Designing a nanobody against a dinitrogenase iron-molybdenum cofactor biosynthesis domain-containing protein

A phenylalanine stands out on a strand of this Methanobacteriales target, offering both an aromatic ring to pack against and a backbone open to hydrogen bonding. Glutamates lie along the same strand and on a nearby helix.

The target sequence is: MKIAVATSDQVNTDHFGRAKGFAIYQWDGDELEFVEYLPTNINPEEKHQWQKGLSILGDCEVIIAAQVGMKAKYGIKKANLKLVEEEGTVEEVLERFIKHEKFMSNL

The starting binder, a 126-residue nanobody, is: QVQLVESGGGLVQAGGSLRLSCAASGRTDRLKSMGWFRQAQGKEREFVATINLRLGIRYYTNSVKGRFTISRDDATNTVYLQMNSLKPEDTAIYYCAAALQEIYFDDKQTPNFDYWGQGTQVTVSS

Predicted complex (target, then binder):
């Protein structure tokens, strides 16, 4: 399972459409590996930059972001990606996501 | 104070395997990350692999992905580097390192670590 976390500083989660990039993690059900940081190369002077972020997440299954605009939520849903809206540090949101997924897999 | 002791280095033929160990002692309860760096003769020290001690998040430099595996044993405060499919280019002094702060990896920056071991030589012959 590949997990993308919207972040501009790799410390804190960020807004999906304004983040400077995504930190990509691989999770195999037990262990977590950092894969890469994918910059979005957004231009703050241009509108509707969320499409650039979504376009680079082709093999991800889960997106974690602090906030997501309504149009981006629709785009994520149409792409069959799981969305988690959650504020916090990258580690905090990953820890909560992993705990939840482990709990659900034991049902 | 934290002390790091490496072991497991040596001479091996290309295609072979080695397992490095790093035992941490002292005030280890505040460590956030441990990992491995290496320095080949005439080159700058480079990042190899790290593991986040809270969540077990593993980071690898691209040249070792799929060949090297970092792991930990919390009961013994020991971190391992399993090195498979070794190449002559892997010849270097390998250093264990530990950090008191969480390491966030930017592929253009070397993470900063607070404690360092003495190093162990790994030599891969062709």
């Amino acid at each position: 399972m590949k997990i993308a976390v919207a972040t501009s500083d790799q410390v804190n989660t960020d807004h999906f459409g304004r983040a400077k990039g995504f930190a990509i993690y691989q999770w195999d059900g037990d262990e977590l590996e950092f894969v890469e940081y994918l910059p979005t190369n957004i231009n703050p002077e241009e509108k509707h930059q969320w499409q650039k972020g979504l376009s680079i997440l082709g093999d991800c299954e889960v997106i974690i972001a602090a906030q997501v605009g309504m149009k981006a939520k629709y785009g994520i849903k149409k792409a069959n990606l799981k969305l988690v809206e959650e504020e916090g540090t990258v580690e905090e949101v990953l820890e909560r996501f992993i705990k939840h997924e482990k709990f659900m897999s034991n049902l | 104070q934290v002390q790091l002791v490496e072991s497991g280095g040596g001479l091996v033929q290309a295609g072979g395997s080695l397992r490095l160990s790093c035992a941490a002692s002292g005030r280890t309860d505040r460590l956030k990350s441990m990992g491995w760096f290496r320095q080949a003769q005439g080159k700058e020290r480079e990042f190899v692999a790290t593991i986040n001690l809270r969540l077990g998040i593993r980071y690898y430099t691209n040249s070792v992905k799929g060949r090297f595996t970092i792991s930990r044993d919390d009961a013994t405060n020991t971190v391992y580097l399993q090195m498979n499919s070794l190449k002559p280019e892997d010849t270097a002094i390998y250093y264990c390192a530990a950090a008191l702060q969480e390491i966030y990896f930017d592929d253009k920056q070397t993470p900063n670590f607070d404690y360092w071991g003495q190093g162990t030589q790994v030599t891969v012959s062709s």

All structures and outcomes here come from computation, and none from experiment. Residues are numbered sequentially along each chain, not by an antibody scheme.

In the starting model, the binder's CDR2 loop pairs with the target strand at L32 and F34 and reaches the helix at E91 and E95, while CDR3 rests against target V11. Each round makes one or more swaps in the working design, the best one so far.

Round 1. The R54V/Y104V/D106G variant is compared with the starting design, and its predicted binding is worse. Binder R54 forms salt bridges with target E91 and E95, binder Y104 rests on target V11, and binder D106 grazes target Q10. The variant has no reliable bound model. Losing the positive charge or the aromatic ring could each be costly, but the effects cannot be separated.

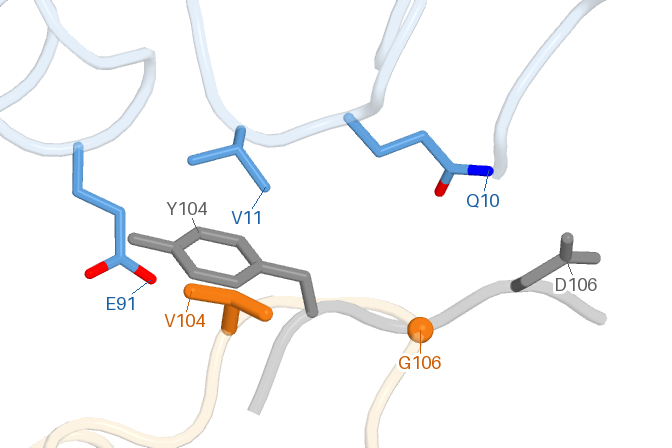
Swaps Y104V/D106G near target Q10, V11 and E91, with old side chains gray, new ones orange and target residues blue. Dashes in these pictures mark polar contacts in a single prediction; only those that persist from model to model count as bonds in the text.

Round 2. Under N52Q/R54M, the interface is predicted to weaken. Both CDR2 positions face the acidic helix, where binder N52 hydrogen-bonds to target E91. Glutamine lengthens that side chain, and methionine cannot replace the arginine's salt bridges. Either change may matter, though the variant's placement is too uncertain to tell.

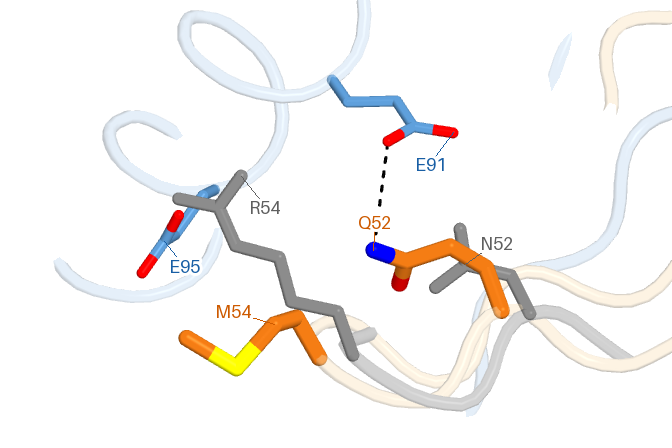
Swaps N52Q/R54M beside target E91 and E95.

Round 3. Of the working design and the R58K/F105D variant, the better predicted binder is the working design. Binder R58 makes a salt bridge with target E31 and backbone hydrogen bonds with target L32 and F34. Binder F105, in CDR3, only brushes target Q10 and F34. Lysine keeps the charge, whereas aspartate replaces a ring with an acid, but no trustworthy complex emerges to show their effects.

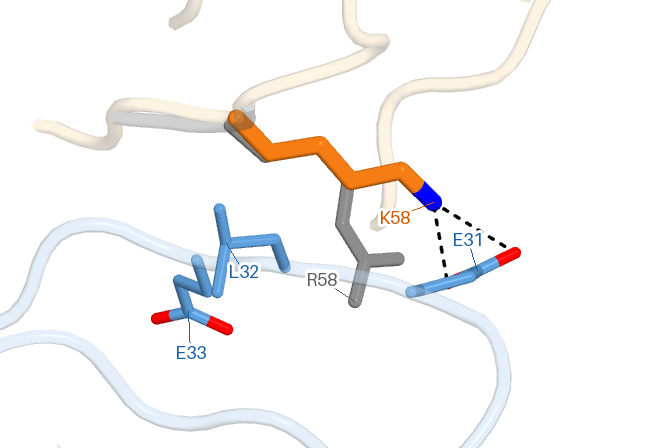
Swap R58K beside target E31, L32 and E33.

Round 4. If we introduce F105A alone, we expect looser binding. Alanine removes the ring that lies near target Q10 and F34, and the binder no longer settles into a clear position. The phenylalanine apparently contributes more than its light contacts suggest.

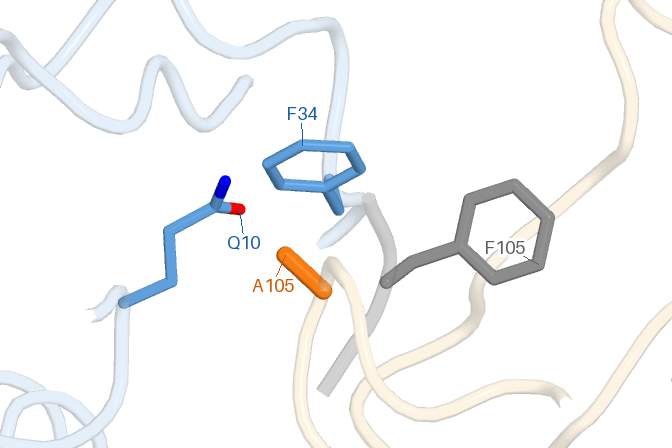
Swap F105A near target Q10 and F34.

Round 5. The predicted affinity of R54K/R58K/Y59P probably sinks below that of the working design. Both lysines preserve positive charge, but proline removes the ring that binder Y59 lays against target F34. It may also distort the backbone beside the strand pairing. This remains an inference, since the variant cannot be placed with confidence.

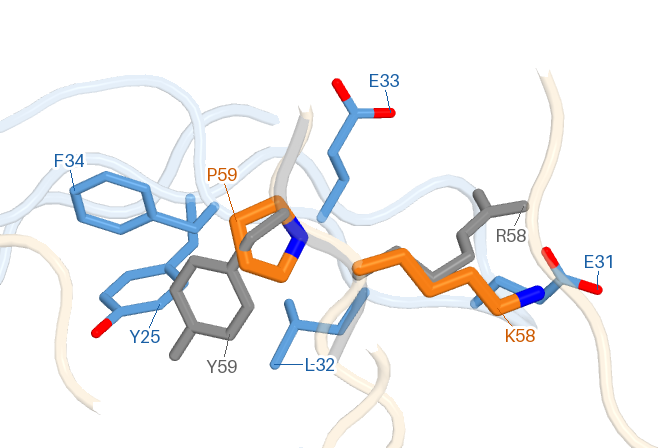
Swaps R58K/Y59P, overlaid on the earlier design's pose, with target Y25, E31, L32, E33 and F34.

Round 6. The L55N variant is weighed against the working design, and its computed binding is worse. Binder L55, in CDR2, lies against target E91 and E95. Glutamates have hydrocarbon stems beneath their charged tips, and a polar amide may cover these less well than leucine. The new contacts cannot be reliably modelled.

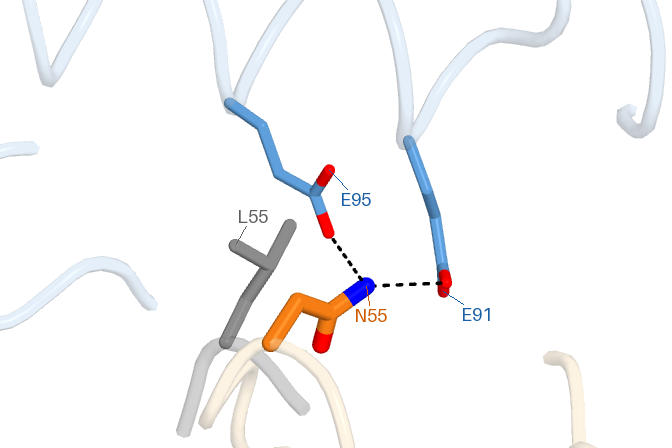
Swap L55N beside target E91 and E95.

Round 7. Under R58F/F105R, the modelled interface becomes weaker. The swaps remove the charge that pairs with target E31 and replace the ring near target F34 with a charged group. Both seem poor chemical matches, but no dependable bound arrangement is found, and neither can be blamed alone.

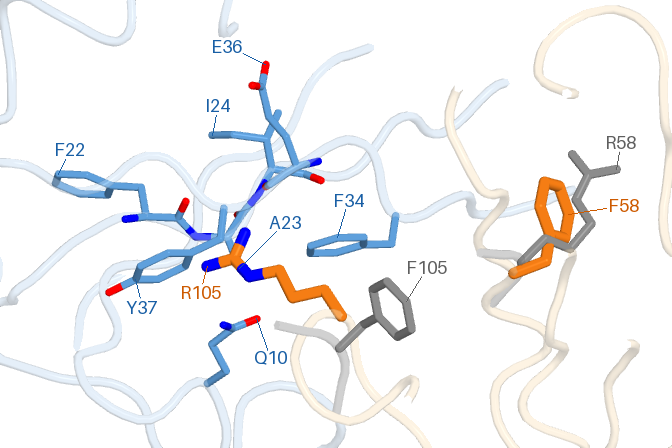
Swaps R58F/F105R, overlaid on the earlier design's pose, with target residues including Q10, A23, F34 and Y37.

Round 8. Between the working design and the D106N variant, neither is predicted to bind better. Aspartate and asparagine alike just reach target Q10 from CDR3, so the charge here seems to matter little in this setting. The swap is not kept.

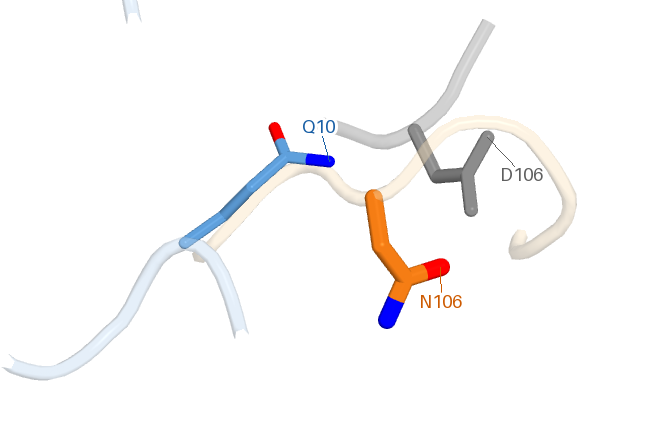
Swap D106N beside target Q10.

Round 9. With R54N/I57Y/E102Y, we expect looser binding. Binder E102 sits close to the like charge of target E91, so replacing it could relieve repulsion. However, the variant also gives up the salt bridges of binder R54 and puts a bulky ring where binder I57 fits against target Y25 and L32. Its binding mode is unresolved, and any benefit is hidden.

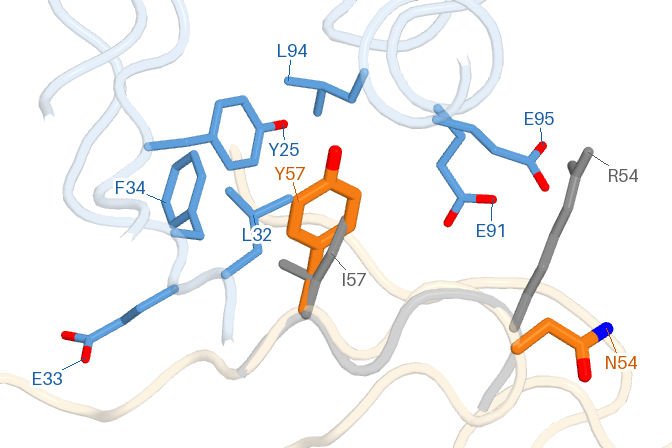
Swaps R54N/I57Y, overlaid on the earlier design's pose, with target residues including Y25, L32, E91 and E95.

Round 10. The computed affinity of R54L/Y59R/D106S probably falls below that of the working design. The binder loses an arginine facing target E91 and E95 and gains one where its tyrosine meets target F34, plausibly a poor trade at both sites. Serine alters only a marginal contact with target Q10. No credible complex is available to test this reading.

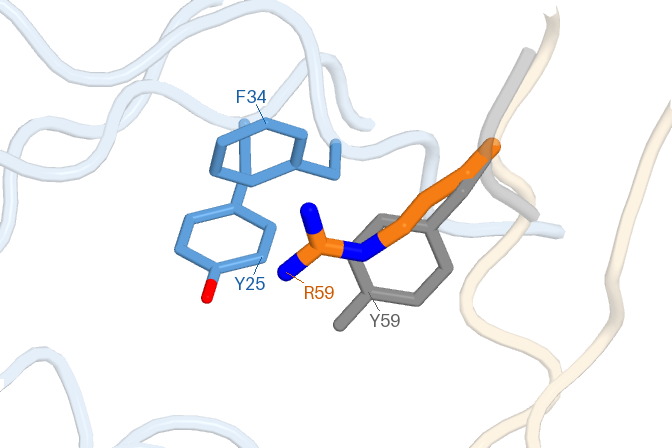
Swap Y59R near target Y25 and F34.

Round 11. The L55W/I57A variant is compared with the working design, and its predicted binding is worse. Tryptophan adds bulk against target E91 and E95, while alanine removes most of the side chain that meets target Y25 and L32. Crowding at one site or a gap at the other could explain why the binder finds no definite seat.

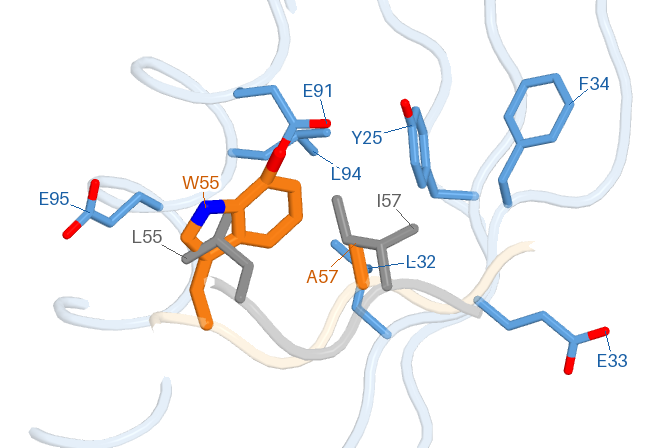
Swaps L55W/I57A among target residues including Y25, L32, E91 and E95.

Round 12. Under L55G/F105G, the interface is expected to weaken. Glycines strip away the leucine on the target helix and the ring near target F34, and make both loops more flexible. The bound geometry is uncertain, but the result agrees with round 4, where losing that ring is harmful by itself.

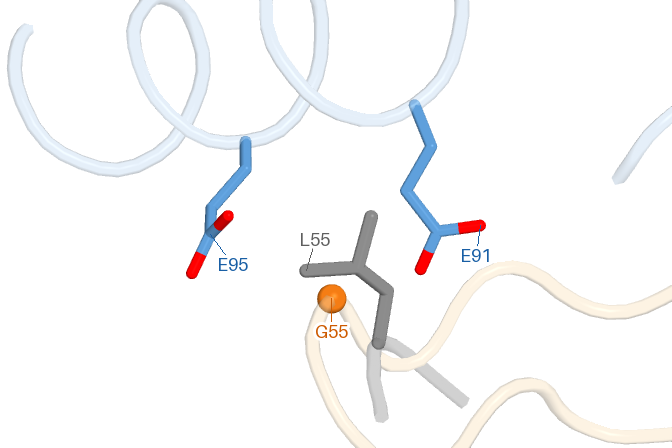
Swap L55G beside target E91 and E95.

Round 13. Of the working design and the L55V variant, the better predicted binder is the variant. Leucine touches target E91 and E95, whereas valine keeps only the contact with E95, so contacts alone do not explain the gain. Taken with round 6, it suggests that a compact, nonpolar side chain suits this spot. L55V enters the working design.

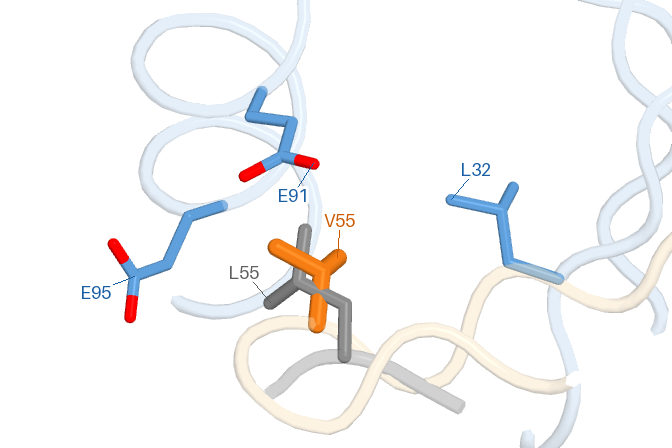
Swap L55V near target L32, E91 and E95.

Round 14. If we introduce S33A/N52T, we expect much tighter binding. Binder T52 retains the hydrogen bond to target E91 and also nestles against that residue. Nearby, binder R54 gains a salt bridge with target E92, and binder V55 gains contact with target L32 and a backbone hydrogen bond to target E91. Binder position 33, in CDR1, has no lasting target contact before or after. Threonine may seat CDR2 more closely, but an indirect contribution from alanine cannot be excluded. Both swaps are kept.

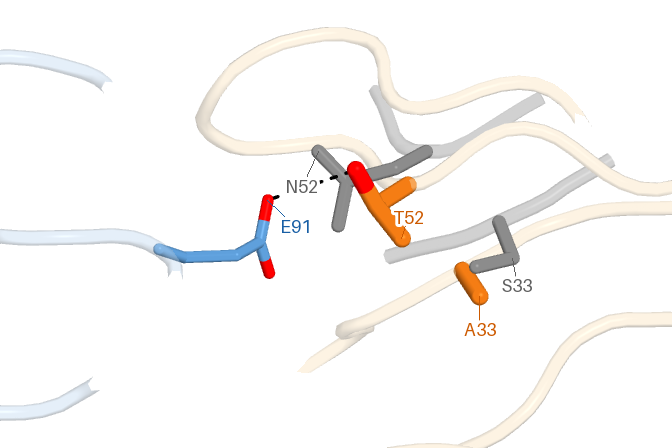
Swaps S33A/N52T with target E91.

Round 15. The predicted affinity of D29S/R58K/F105D probably sinks far below that of the working design. Binder position 29 stays off the interface. Binder K58 preserves the strand pairing and forms a salt bridge with target E31, which the arginine by now only touches. Binder D105 still meets target F34 but lacks the backbone hydrogen bond that the phenylalanine now makes to target Q10. Packing is also lost at binder V55, I57 and E102, suggesting a disturbance across both loops.

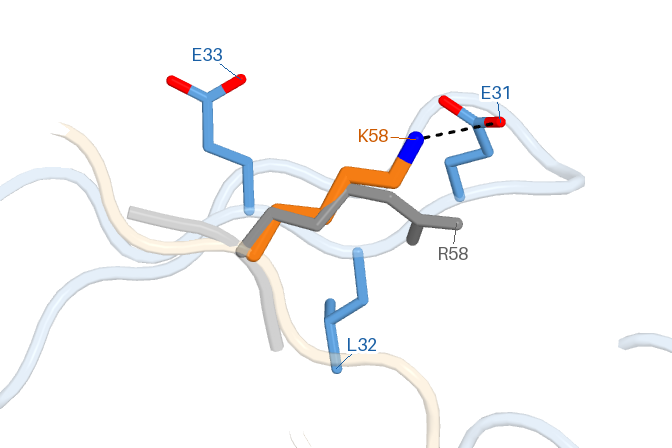
Swap R58K with target E31, L32 and E33.

Round 16. The R58K/D106N/K108L variant is weighed against the working design, and its computed binding is better. Binder K58 adds the salt bridge to target E31. Binder N106 lies against target Q10 and makes a backbone hydrogen bond to it, while position 108 remains out of steady contact. Binder Y104 gains packing on target V90 and E91, and framework K65 bonds to the backbone of target V35, although binder T52 and V55 give up some contacts. D106N alone is neutral in round 8, so the gain may depend on the other swaps or the altered background. All three are carried forward.

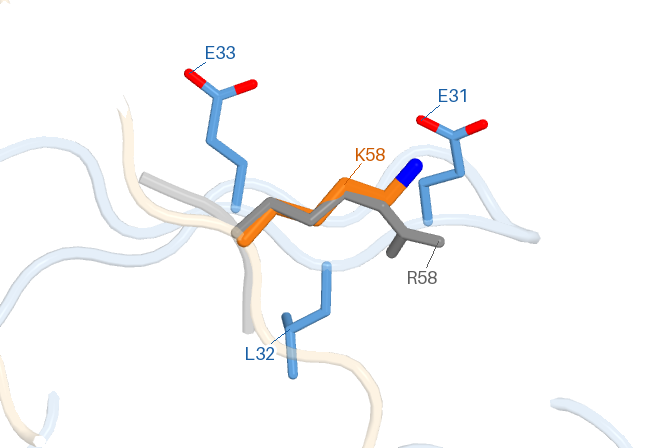
Swap R58K alongside target E31, L32 and E33.

Round 17. Under F105D alone, the modelled interface becomes weaker. Binder F105 now fits among target Q10, A23, F34 and Y37, and aspartate retains only the contact with F34. Binder Y104, N106 and D107 also lose interactions with target Q10. The ring appears to anchor CDR3 on a largely nonpolar patch that suits a small acid poorly.

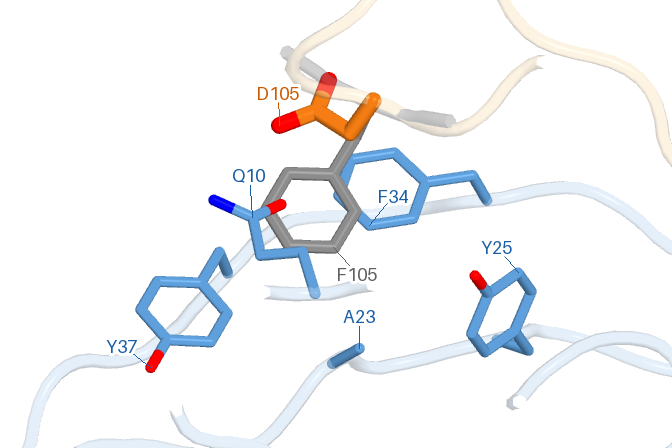
Swap F105D among target Q10, A23, Y25, F34 and Y37.

Round 18. Of the working design and the K58F/Y104D/F105I variant, the better predicted binder is the working design, by a wide margin. Binder F58 keeps the strand pairing but forfeits the salt bridge to target E31. Binder D104 hydrogen-bonds to target Q10 but leaves target V11, V90 and E91, and binder I105 reaches only target F34. Framework contacts through binder Y60 and K65 disappear too. Gains at binder T52, V55 and E102 evidently do not compensate.

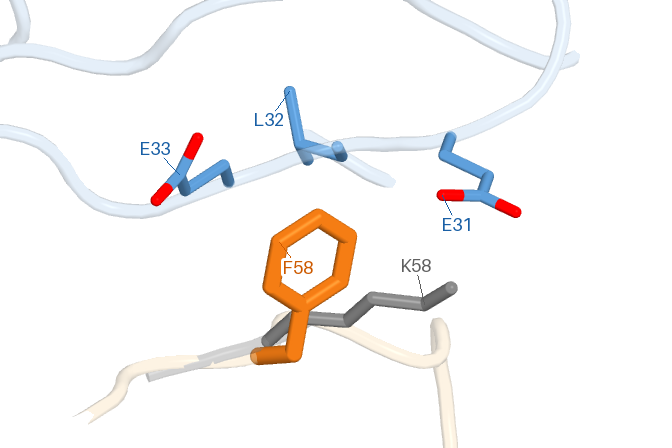
Swap K58F beside target E31, L32 and E33.

Round 19. With D29S/F105D, we expect looser binding. Binder position 29 again makes no stable contact, and binder D105 repeats the losses of round 17, including those of its neighbors at target Q10. A new hydrogen bond from binder N106 to the backbone of target D9 does not appear to make up for the missing ring.

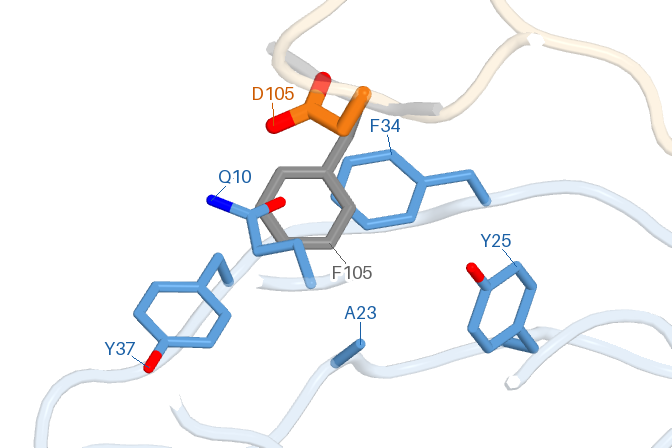
Swap F105D with target Q10, A23, Y25, F34 and Y37.

The best design overall comes from round 16 and carries S33A/N52T/L55V/R58K/D106N/K108L. Its interface is modelled with confidence, and it is predicted to bind far better than the start.

Its sequence is: QVQLVESGGGLVQAGGSLRLSCAASGRTDRLKAMGWFRQAQGKEREFVATITLRVGIKYYTNSVKGRFTISRDDATNTVYLQMNSLKPEDTAIYYCAAALQEIYFNDLQTPNFDYWGQGTQVTVSS

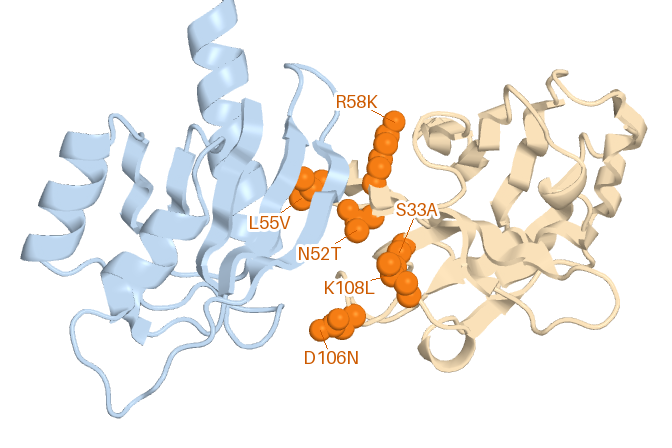
The whole final complex, with the target pale blue, the binder pale orange and side chains that differ from the start as orange spheres.

Against the target's acidic helix, the predictions favor a binder with T52 to hydrogen-bond to target E91, R54 to pair with target E95, and a compact, nonpolar V55. Along the target strand, they favor backbone pairing supported by aliphatic I57 on target Y25 and L32, positive K58 at target E31, and aromatic Y59 on target F34. Among these CDR2 choices, only the valine is tested in isolation.

In CDR3, the predictions favor two rings: binder Y104 over target V11 and V90, and binder F105 among target A23, F34 and Y37. Polar N106 and D107 in the same loop hold target Q10. The clearest things to avoid are a small or acidic residue at binder position 105 and asparagine at 55. Combined swaps also argue, less directly, against replacing binder R54 or Y104, removing the charge at 58, or placing proline beside the strand pairing.